# Mutating a minibinder against a DUF3108 protein

The target was a DUF3108 domain-containing protein from Gemmatimonadetes: MRLLGALLLSPLLAGLPAPPPLSAQELDAGHLYLREAGRRVGTERFRVWRTGSTVNAAASVEMVQRTAWLVRLQMDPDLLPVKYEIREGVSAIVSGERFPDRVRFHFATPEGERWKHYPVQDAAAILERGVAHHYLVLVRALRAAPDGRLRAILPLDNRTVTVRLAARTEESVSLGEESVDATRYDVEMEGARHRVWLDADDRLLRVLDAEGREALRAPAGS

The starting design was a 63-residue minibinder: MELDEDLAEELLFFYSEFSDSDEPSDEDAEKLYHMFAEDYPDEFKTVDDVRAFVEAAIKEEKE

Modelled complex:
């Protein structure tokens, strides 16, 4: 078997006379309104997709009074991080790469460069505060974890944490004037609860982190 | 040209941040070049390689 669905776009599918490969399967895509203390502070546009051997996420995170972040995350089929990047314009401010025994991060600041290494056993996920689509990936990884636990790297926070799926609850989420059925996942890290709402297709509806930052899905067509 | 599905998907995601056009401007092609050329040095040796890739990827999407 080979790749396919064509070598194409919308999304990118590649499929030609060879045996048809799997096409890119969109796992989610959308816009999120970002709020802090009840005030809109930005937006996040994102897409997460799977092709045969990789799962990828791309996002633009625009916050007031900050250069937009262009965020890239590549994962293996089990959602383990392989490559990571945050750019401001053309400048990579964070880069991460997985090696057999470690994940290496490079940080570029006006004062110079810094490197940080984490053993691979601490690198089952990547999470940044204020990057909401990372929580979608995190919940999918936590659901697949044998005991609902994993180690995550918080690159910009320069630390690792144990993350645990603490609860799962069915409830509705209001998106404008619409109410959508959701599963709320309570994710615990560092003694605090973060909440993630997914719809029946595992699309990200809402994130509310322990510090009160909220991401809420914009209605389709807005 | 054979298109890598992951590369095309990722590159068009970011191109859509810059433009609605089916034909990348020189400036937009240069931005994408700086974002991707280090990761794909065999595919993107010049800015024009990126422009051609974007144009091919957009054409394929419309089919």
């Amino acid at each position: 078997m080979r790749l396919l669905g064509a070598l194409l776009l919308s999304p990118l599918l590649a499929g030609l006379p060879a045996p048809p490969p799997l096409s890119a399967q969109e796992l989610d895509a959308g816009h999120l309104y970002l709020r802090e203390a009840g005030r809109r502070v930005g937006t996040e546009r994102f897409r997460v997709w799977r092709t045969g051997s990789t799962v990828n996420a791309a996002a633009s995170v625009e916050m007031v009074q900050r250069t937009a972040w262009l965020v890239r995350l590549q994962m293996d089929p089990d959602l383990l991080p392989v490559k990571y990047e945050i750019r401001e314009g053309v400048s990579a401010i964070v880069s991460g790469e997985r090696f057999p025994d470690r994940v290496r991060f490079h940080f570029a600041t006006p004062e110079g460069e810094r490197w940080k290494h984490y053993p691979v056993q601490d690198a089952a996920a990547i999470l940044e505060r204020g990057v909401a689509h990372h929580y979608l990936v995190l919940v999918r990884a936590l659901r697949a974890a044998p005991d609902g636990r994993l180690r995550a790297i918080l690159p910009l926070d320069n630390r690792t944490v144990t993350v645990r799926l603490a609860a799962r609850t069915e409830e509705s989420v209001s998106l404008g004037e619409e109410s959508v059925d959701a599963t709320r996942y309570d994710v615990e890290m560092e003694g605090a609860r973060h909440r993630v709402w997914l719809d029946a297709d595992d699309r990200l509806l809402r994130v509310l982190d322990a510090e009160g930052r909220e991401a809420l899905r914009a209605p389709a067509g807005s | 040209m054979e298109l890598d599905e992951d590369l095309a998907e990722e590159l068009l995601f970011f191109y859509s941040e810059f433009s609605d056009s089916d034909e990348p401007s020189d400036e937009d092609a240069e931005k994408l070049y700086h974002m991707f050329a280090e990761d794909y040095p065999d595919e993107f040796k010049t800015v024009d390689d990126v422009r051609a890739f974007v144009e091919a990827a957009i054409k394929e999407e419309k089919e």

The site lay mainly across the target's strands, where Ala58, Ala59, Trp49 and Leu70 offered nonpolar surface among Arg45, Arg47, Arg72 and Arg87. The binder's first helix laid Phe13 and Phe14 on this surface, flanked by acidic residues, while its second helix reached toward target Lys83, Arg87 and Val90.

All structures were computer models, and their effects on binding were predicted rather than measured. Each step mutated the best design so far, called the incumbent.

## Step 1: M35T

Binder Met35, in the second helix, rested against target Leu70 and Arg87, with a backbone hydrogen bond to the latter. M35T was predicted to hurt binding and was discarded. The variant could not be placed reliably; short, branched threonine probably lacked methionine's reach and suited the helix less well.

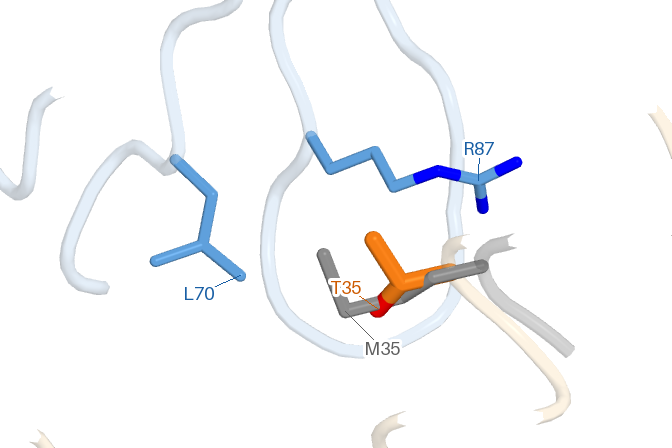
M35T beside target Leu70 and Arg87, with the old side chain gray, the new one orange and target residues blue. Each close-up shows one of several predicted models, with close polar atoms joined by dashes; the text goes by what most predictions agree on, which may be fewer bonds.

## Step 2: H34E

Binder His34, also in the second helix, touched target Val90. With H34E in place, the target was predicted to be engaged better, and the variant became the incumbent. Glu34 kept the Val90 contact, and binder Lys31 joined it there. A negative charge may also have suited this arginine-rich surface, although no new salt bridge appeared.

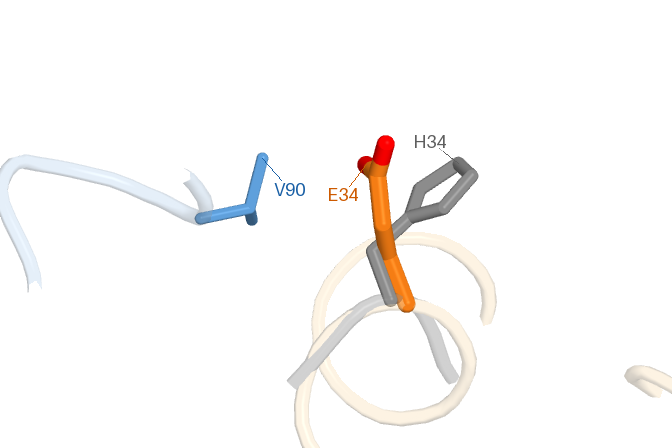
H34E beside target Val90.

## Step 3: F13K and K31P

Binder Phe13 lay against target Arg45, Phe46, Arg47, Ala58 and Ala59, while binder Lys31 touched target Val90. The variant with F13K and K31P behaved in the models as a severely compromised binder and was dropped. No dependable binding arrangement emerged. Lysine may have been repelled by the arginines, and proline may have disrupted the second helix, but their effects could not be separated.

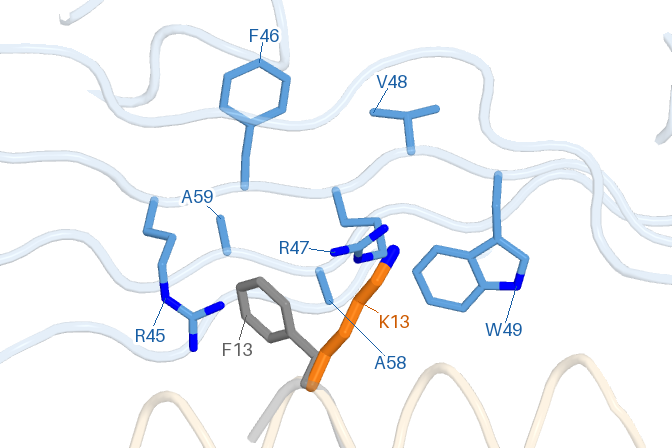
F13K, overlaid on the earlier pose, among target Arg45, Phe46, Arg47, Ala58 and Ala59.

## Step 4: E9F

Binder Glu9, in the first helix, formed a salt bridge with target Arg47 and leaned on target Trp49. When it came to E9F, predicted binding stayed about where it was, and the incumbent stood. The ring contacted target Ala24, Arg47 and Trp49, so added packing perhaps offset the lost charge pair.

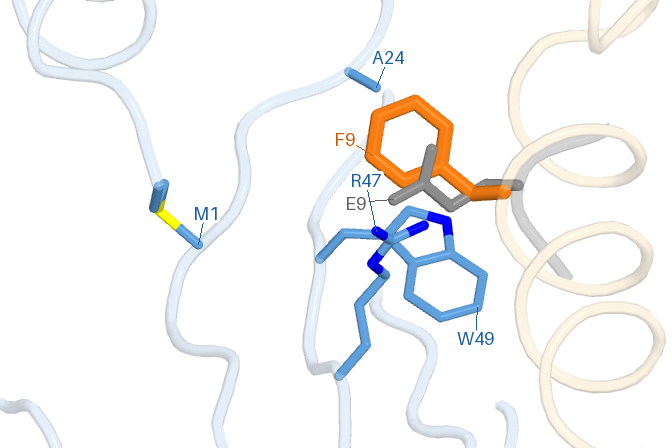
E9F near target Ala24, Arg47 and Trp49.

## Step 5: E17Y

Farther along that helix, binder Glu17 paired with target Arg45 and hydrogen-bonded to target Ser60, but lay near the like charge of target Glu62. In terms of predicted binding, E17Y was a setback and was not kept. Tyrosine lay against target Ser60, Glu62 and Leu70, which apparently did not repay the loss of glutamate's polar bonds.

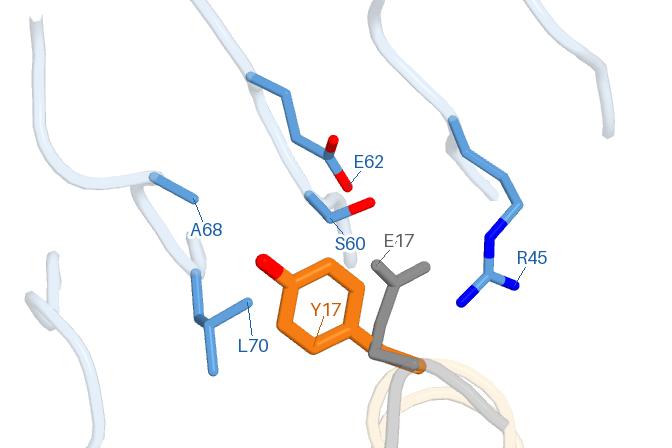
E17Y among target Arg45, Ser60, Glu62 and Leu70.

## Step 6: E17H

E17H replaced the same glutamate, the partner of target Arg45 and Ser60. It made little difference to computed binding, so the incumbent remained. Histidine touched only target Leu70. Relief from repulsion by target Glu62 may have balanced the lost bonds, with the smaller ring easier to accommodate than tyrosine's.

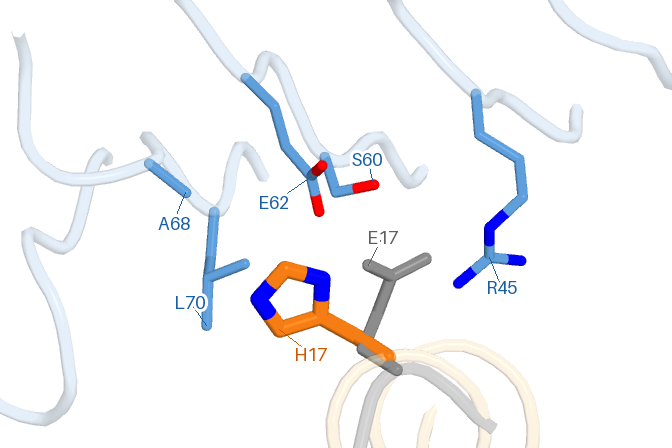
E17H among target Arg45, Ser60, Glu62 and Leu70.

## Step 7: F13W

F13W enlarged the binder ring seated over target Ala58 and Ala59 and alongside target Arg45 to Arg47. With tryptophan in place, predicted engagement was far worse, and Phe13 stayed. Modelling gave no trustworthy complex, suggesting that the double ring was too large for this seat.

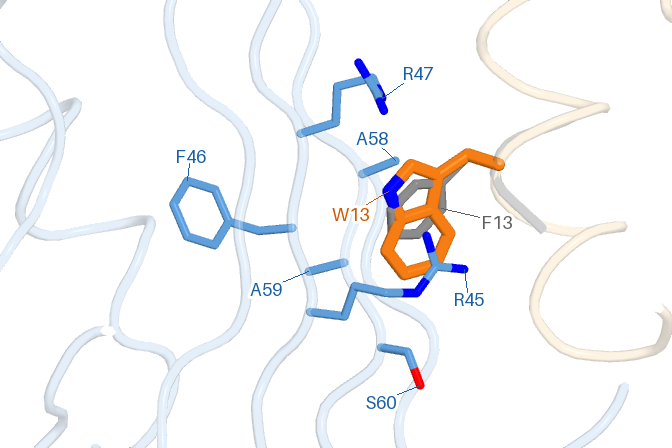
F13W, overlaid on the earlier pose, among target Arg45, Phe46, Arg47, Ala58 and Ala59.

## Step 8: E9Y

E9Y replaced the binder glutamate that met target Arg47 and Trp49. The variant was modelled as roughly equivalent to the incumbent and was not adopted. Like phenylalanine, tyrosine touched target Ala24, Arg47 and Trp49, while hydrogen bonds elsewhere were both gained and lost. Trading the salt bridge for a ring again seemed an even exchange.

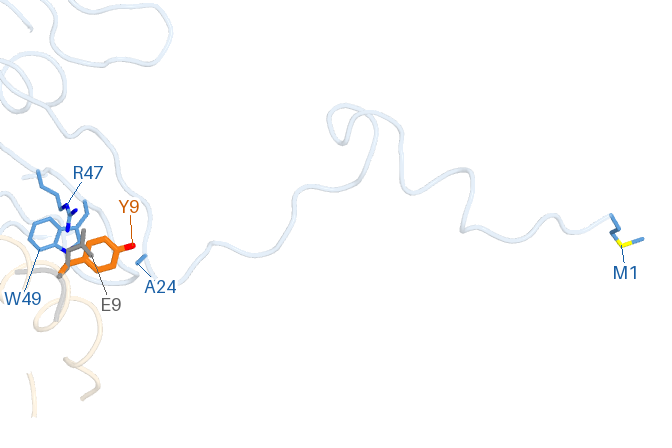
E9Y near target Ala24, Arg47 and Trp49.

## Step 9: E10Q and E17D

In the first helix, binder Glu10 touched target Trp49 and formed a salt bridge with target Arg72, as binder Glu17 did with target Arg45. With E10Q and E17D together, predicted binding got much worse, and both were discarded. The binder's placement became uncertain. Neutralizing one acid and shortening the other may have weakened both bridges, but neither mutation was tested alone.

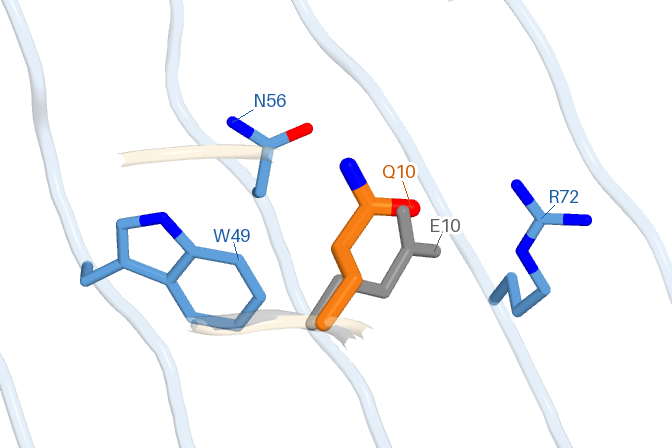
E10Q, overlaid on the earlier pose, near target Trp49, Asn56 and Arg72.

## Step 10: E9I

E9I put a branched hydrocarbon where binder Glu9 met target Arg47 and Trp49. In terms of predicted binding, it was an improvement, giving a new incumbent. Isoleucine nestled against both residues, and binder Glu5 gained contact with target Ala24, although hydrogen bonds to target Asn56 and Arg87 disappeared. Since the aromatic rings had only tied, compact shape probably mattered as well as hydrophobicity.

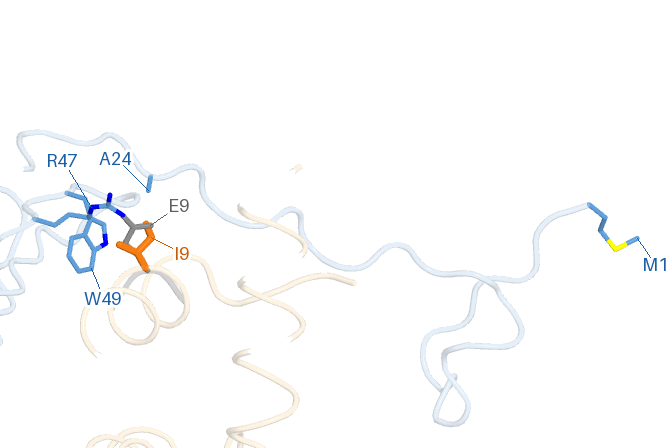
E9I near target Ala24, Arg47 and Trp49.

## Step 11: D6N

Binder Asp6, early in the first helix, hydrogen-bonded to target Trp49 and Thr51. D6N left predicted binding essentially unchanged, so aspartate stayed. The pose shifted, and asparagine kept those bonds while adding others to target Thr54 and Asn56. Extra hydrogen bonds may bring little when they merely replace bonds to water.

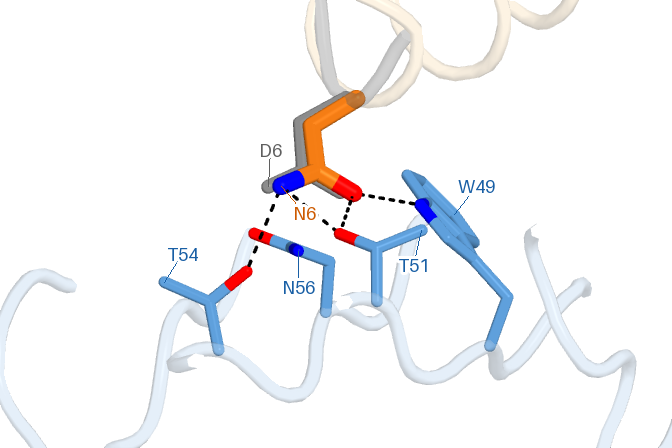
D6N, with the old binder overlaid on the new pose, near target Trp49, Thr51, Thr54 and Asn56.

## Step 12: E17H and E43L

Binder Glu17 still bonded to target Arg45 and Ser60, whereas Glu43, in a binder loop, had no lasting target contact. With E17H and E43L in place, the target was predicted to be engaged better, and both were carried forward.

His17 now lay against target Ser60, Glu62 and Leu70 and hydrogen-bonded to Glu62, while Leu43 made no consistent contact. Because E17H alone had tied before Ile9 arrived, the gain could have reflected histidine's fit in the new background, an indirect effect of Leu43, or both.

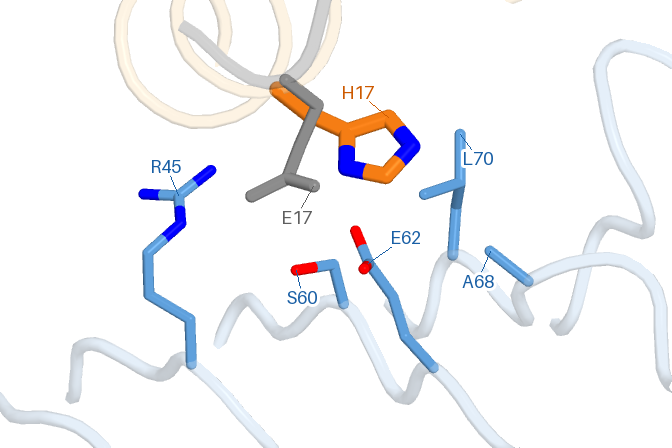
E17H among target Arg45, Ser60, Glu62 and Leu70.

## Step 13: D6N

In the new incumbent, binder Asp6 retained its bonds to target Trp49 and Thr51. Variant D6N behaved in the models as a comparable binder and was set aside. Asparagine bonded to target Trp49 and Asn56, apparently an even swap of polar partners.

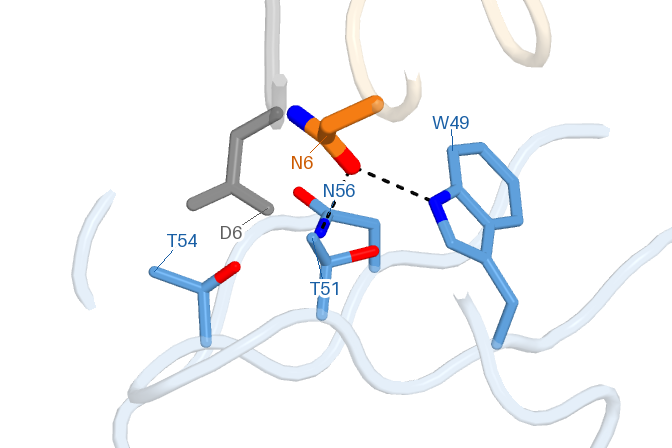
D6N near target Trp49, Thr51, Thr54 and Asn56.

## Step 14: D6N and E60A

D6N, at the same contact with target Trp49 and Thr51, was joined by E60A in the binder's third helix, where Glu60 had no regular target partner. Predicted binding stayed about level, and neither mutation was kept. The binder shifted, with Asn6 also bonding to target Thr54 and Asn56 to no evident benefit, while binder Ala60 remained outside the interface.

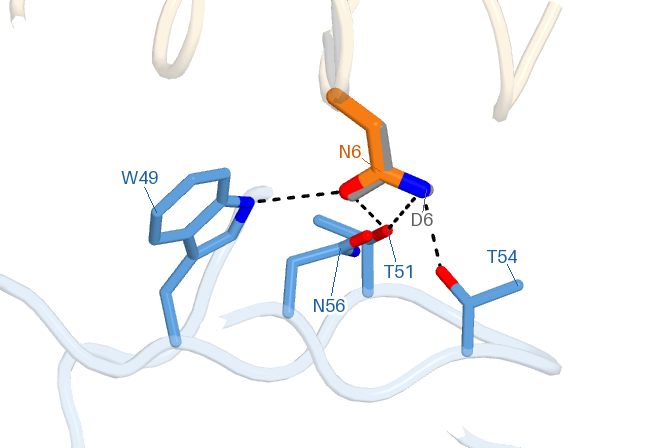
D6N, with the old binder overlaid on the new pose, beside target Trp49, Thr51, Thr54 and Asn56.

## Step 15: F13Y

F13Y added a hydroxyl to the binder ring that met target Arg45 to Arg47, Ala58 and Ala59. In terms of predicted binding, this was a large loss, and the incumbent held. No reliable placement was found. As with tryptophan, the likely cause was a snug site, here with no room or partner for the hydroxyl.

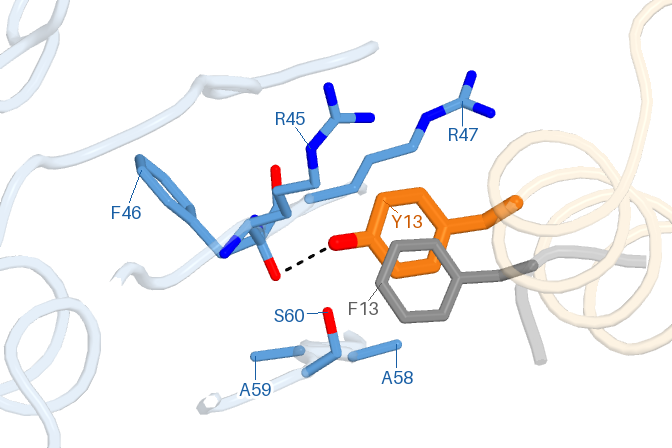
F13Y among target Arg45, Phe46, Arg47, Ala58 and Ala59.

## Step 16: F36M

Binder Phe36, in the second helix, rested against target Arg72. F36M was predicted to hurt binding greatly and was rejected. Methionine still touched Arg72, but the binder moved, gaining contacts with target Thr51 and Asn56. The contacts alone did not explain the loss; the ring may have supplied a cation–π interaction or braced the binder's helices.

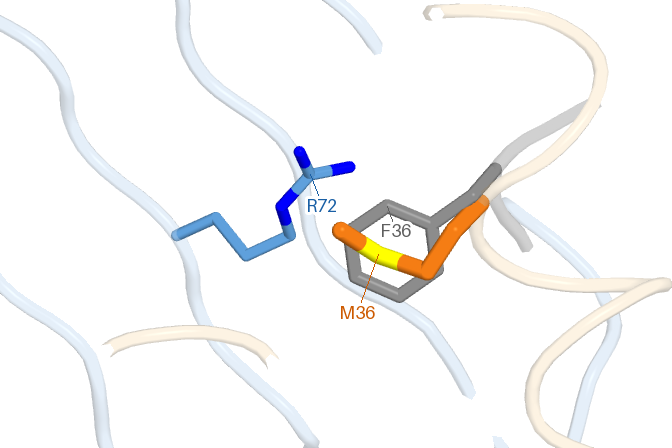
F36M beside target Arg72.

## Step 17: D6N and E61A

D6N again replaced the binder aspartate bonded to target Trp49 and Thr51, while E61A replaced a third-helix glutamate with no persistent target contact. With both in place, predicted engagement was about as good as the incumbent's, and neither was retained. Asn6 bonded to target Trp49 and Asn56, and Ala61 found no stable partner, again suggesting that position 6 accepted either acid or amide.

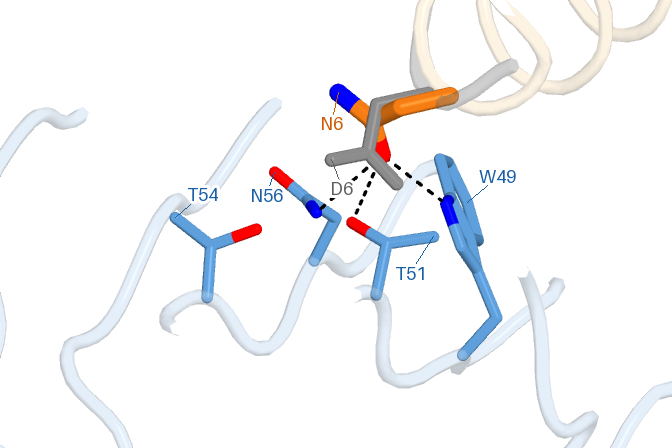
D6N near target Trp49, Thr51, Thr54 and Asn56.

## The resulting design

The best design carried E9I, E17H, H34E and E43L and was predicted to bind far better than the start, with a confidently modelled interface.

Its sequence was: MELDEDLAIELLFFYSHFSDSDEPSDEDAEKLYEMFAEDYPDLFKTVDDVRAFVEAAIKEEKE

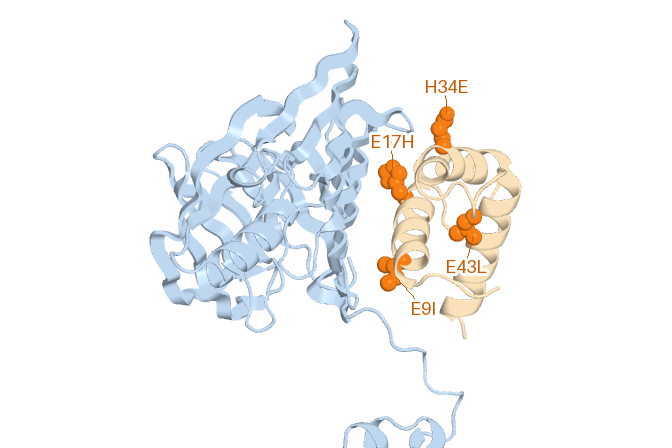
The final complex, with the target pale blue, the binder pale orange and side chains that differ from the start as orange spheres.

## What this target wants

The predictions favored a nonpolar center with polar edges. Binder position 13 called for phenylalanine over target Ala58 and Ala59, position 36 preferred phenylalanine against target Arg72, and position 35 preferred methionine's reach to target Leu70 and Arg87. Binder Phe14 added packing, and binder Glu10 and Asp39 formed salt bridges with target Arg72, although none of these three was tested alone.

At the binder's edges, the models favored compact, hydrophobic isoleucine at 9, glutamate at 34, and histidine at 17 when accompanied by Ile9 and Leu43. Either aspartate or asparagine served at 6. The predictions argued against larger rings at 13, tyrosine at 17, threonine at 35 and methionine at 36, and against pairing F13K with K31P or E10Q with E17D.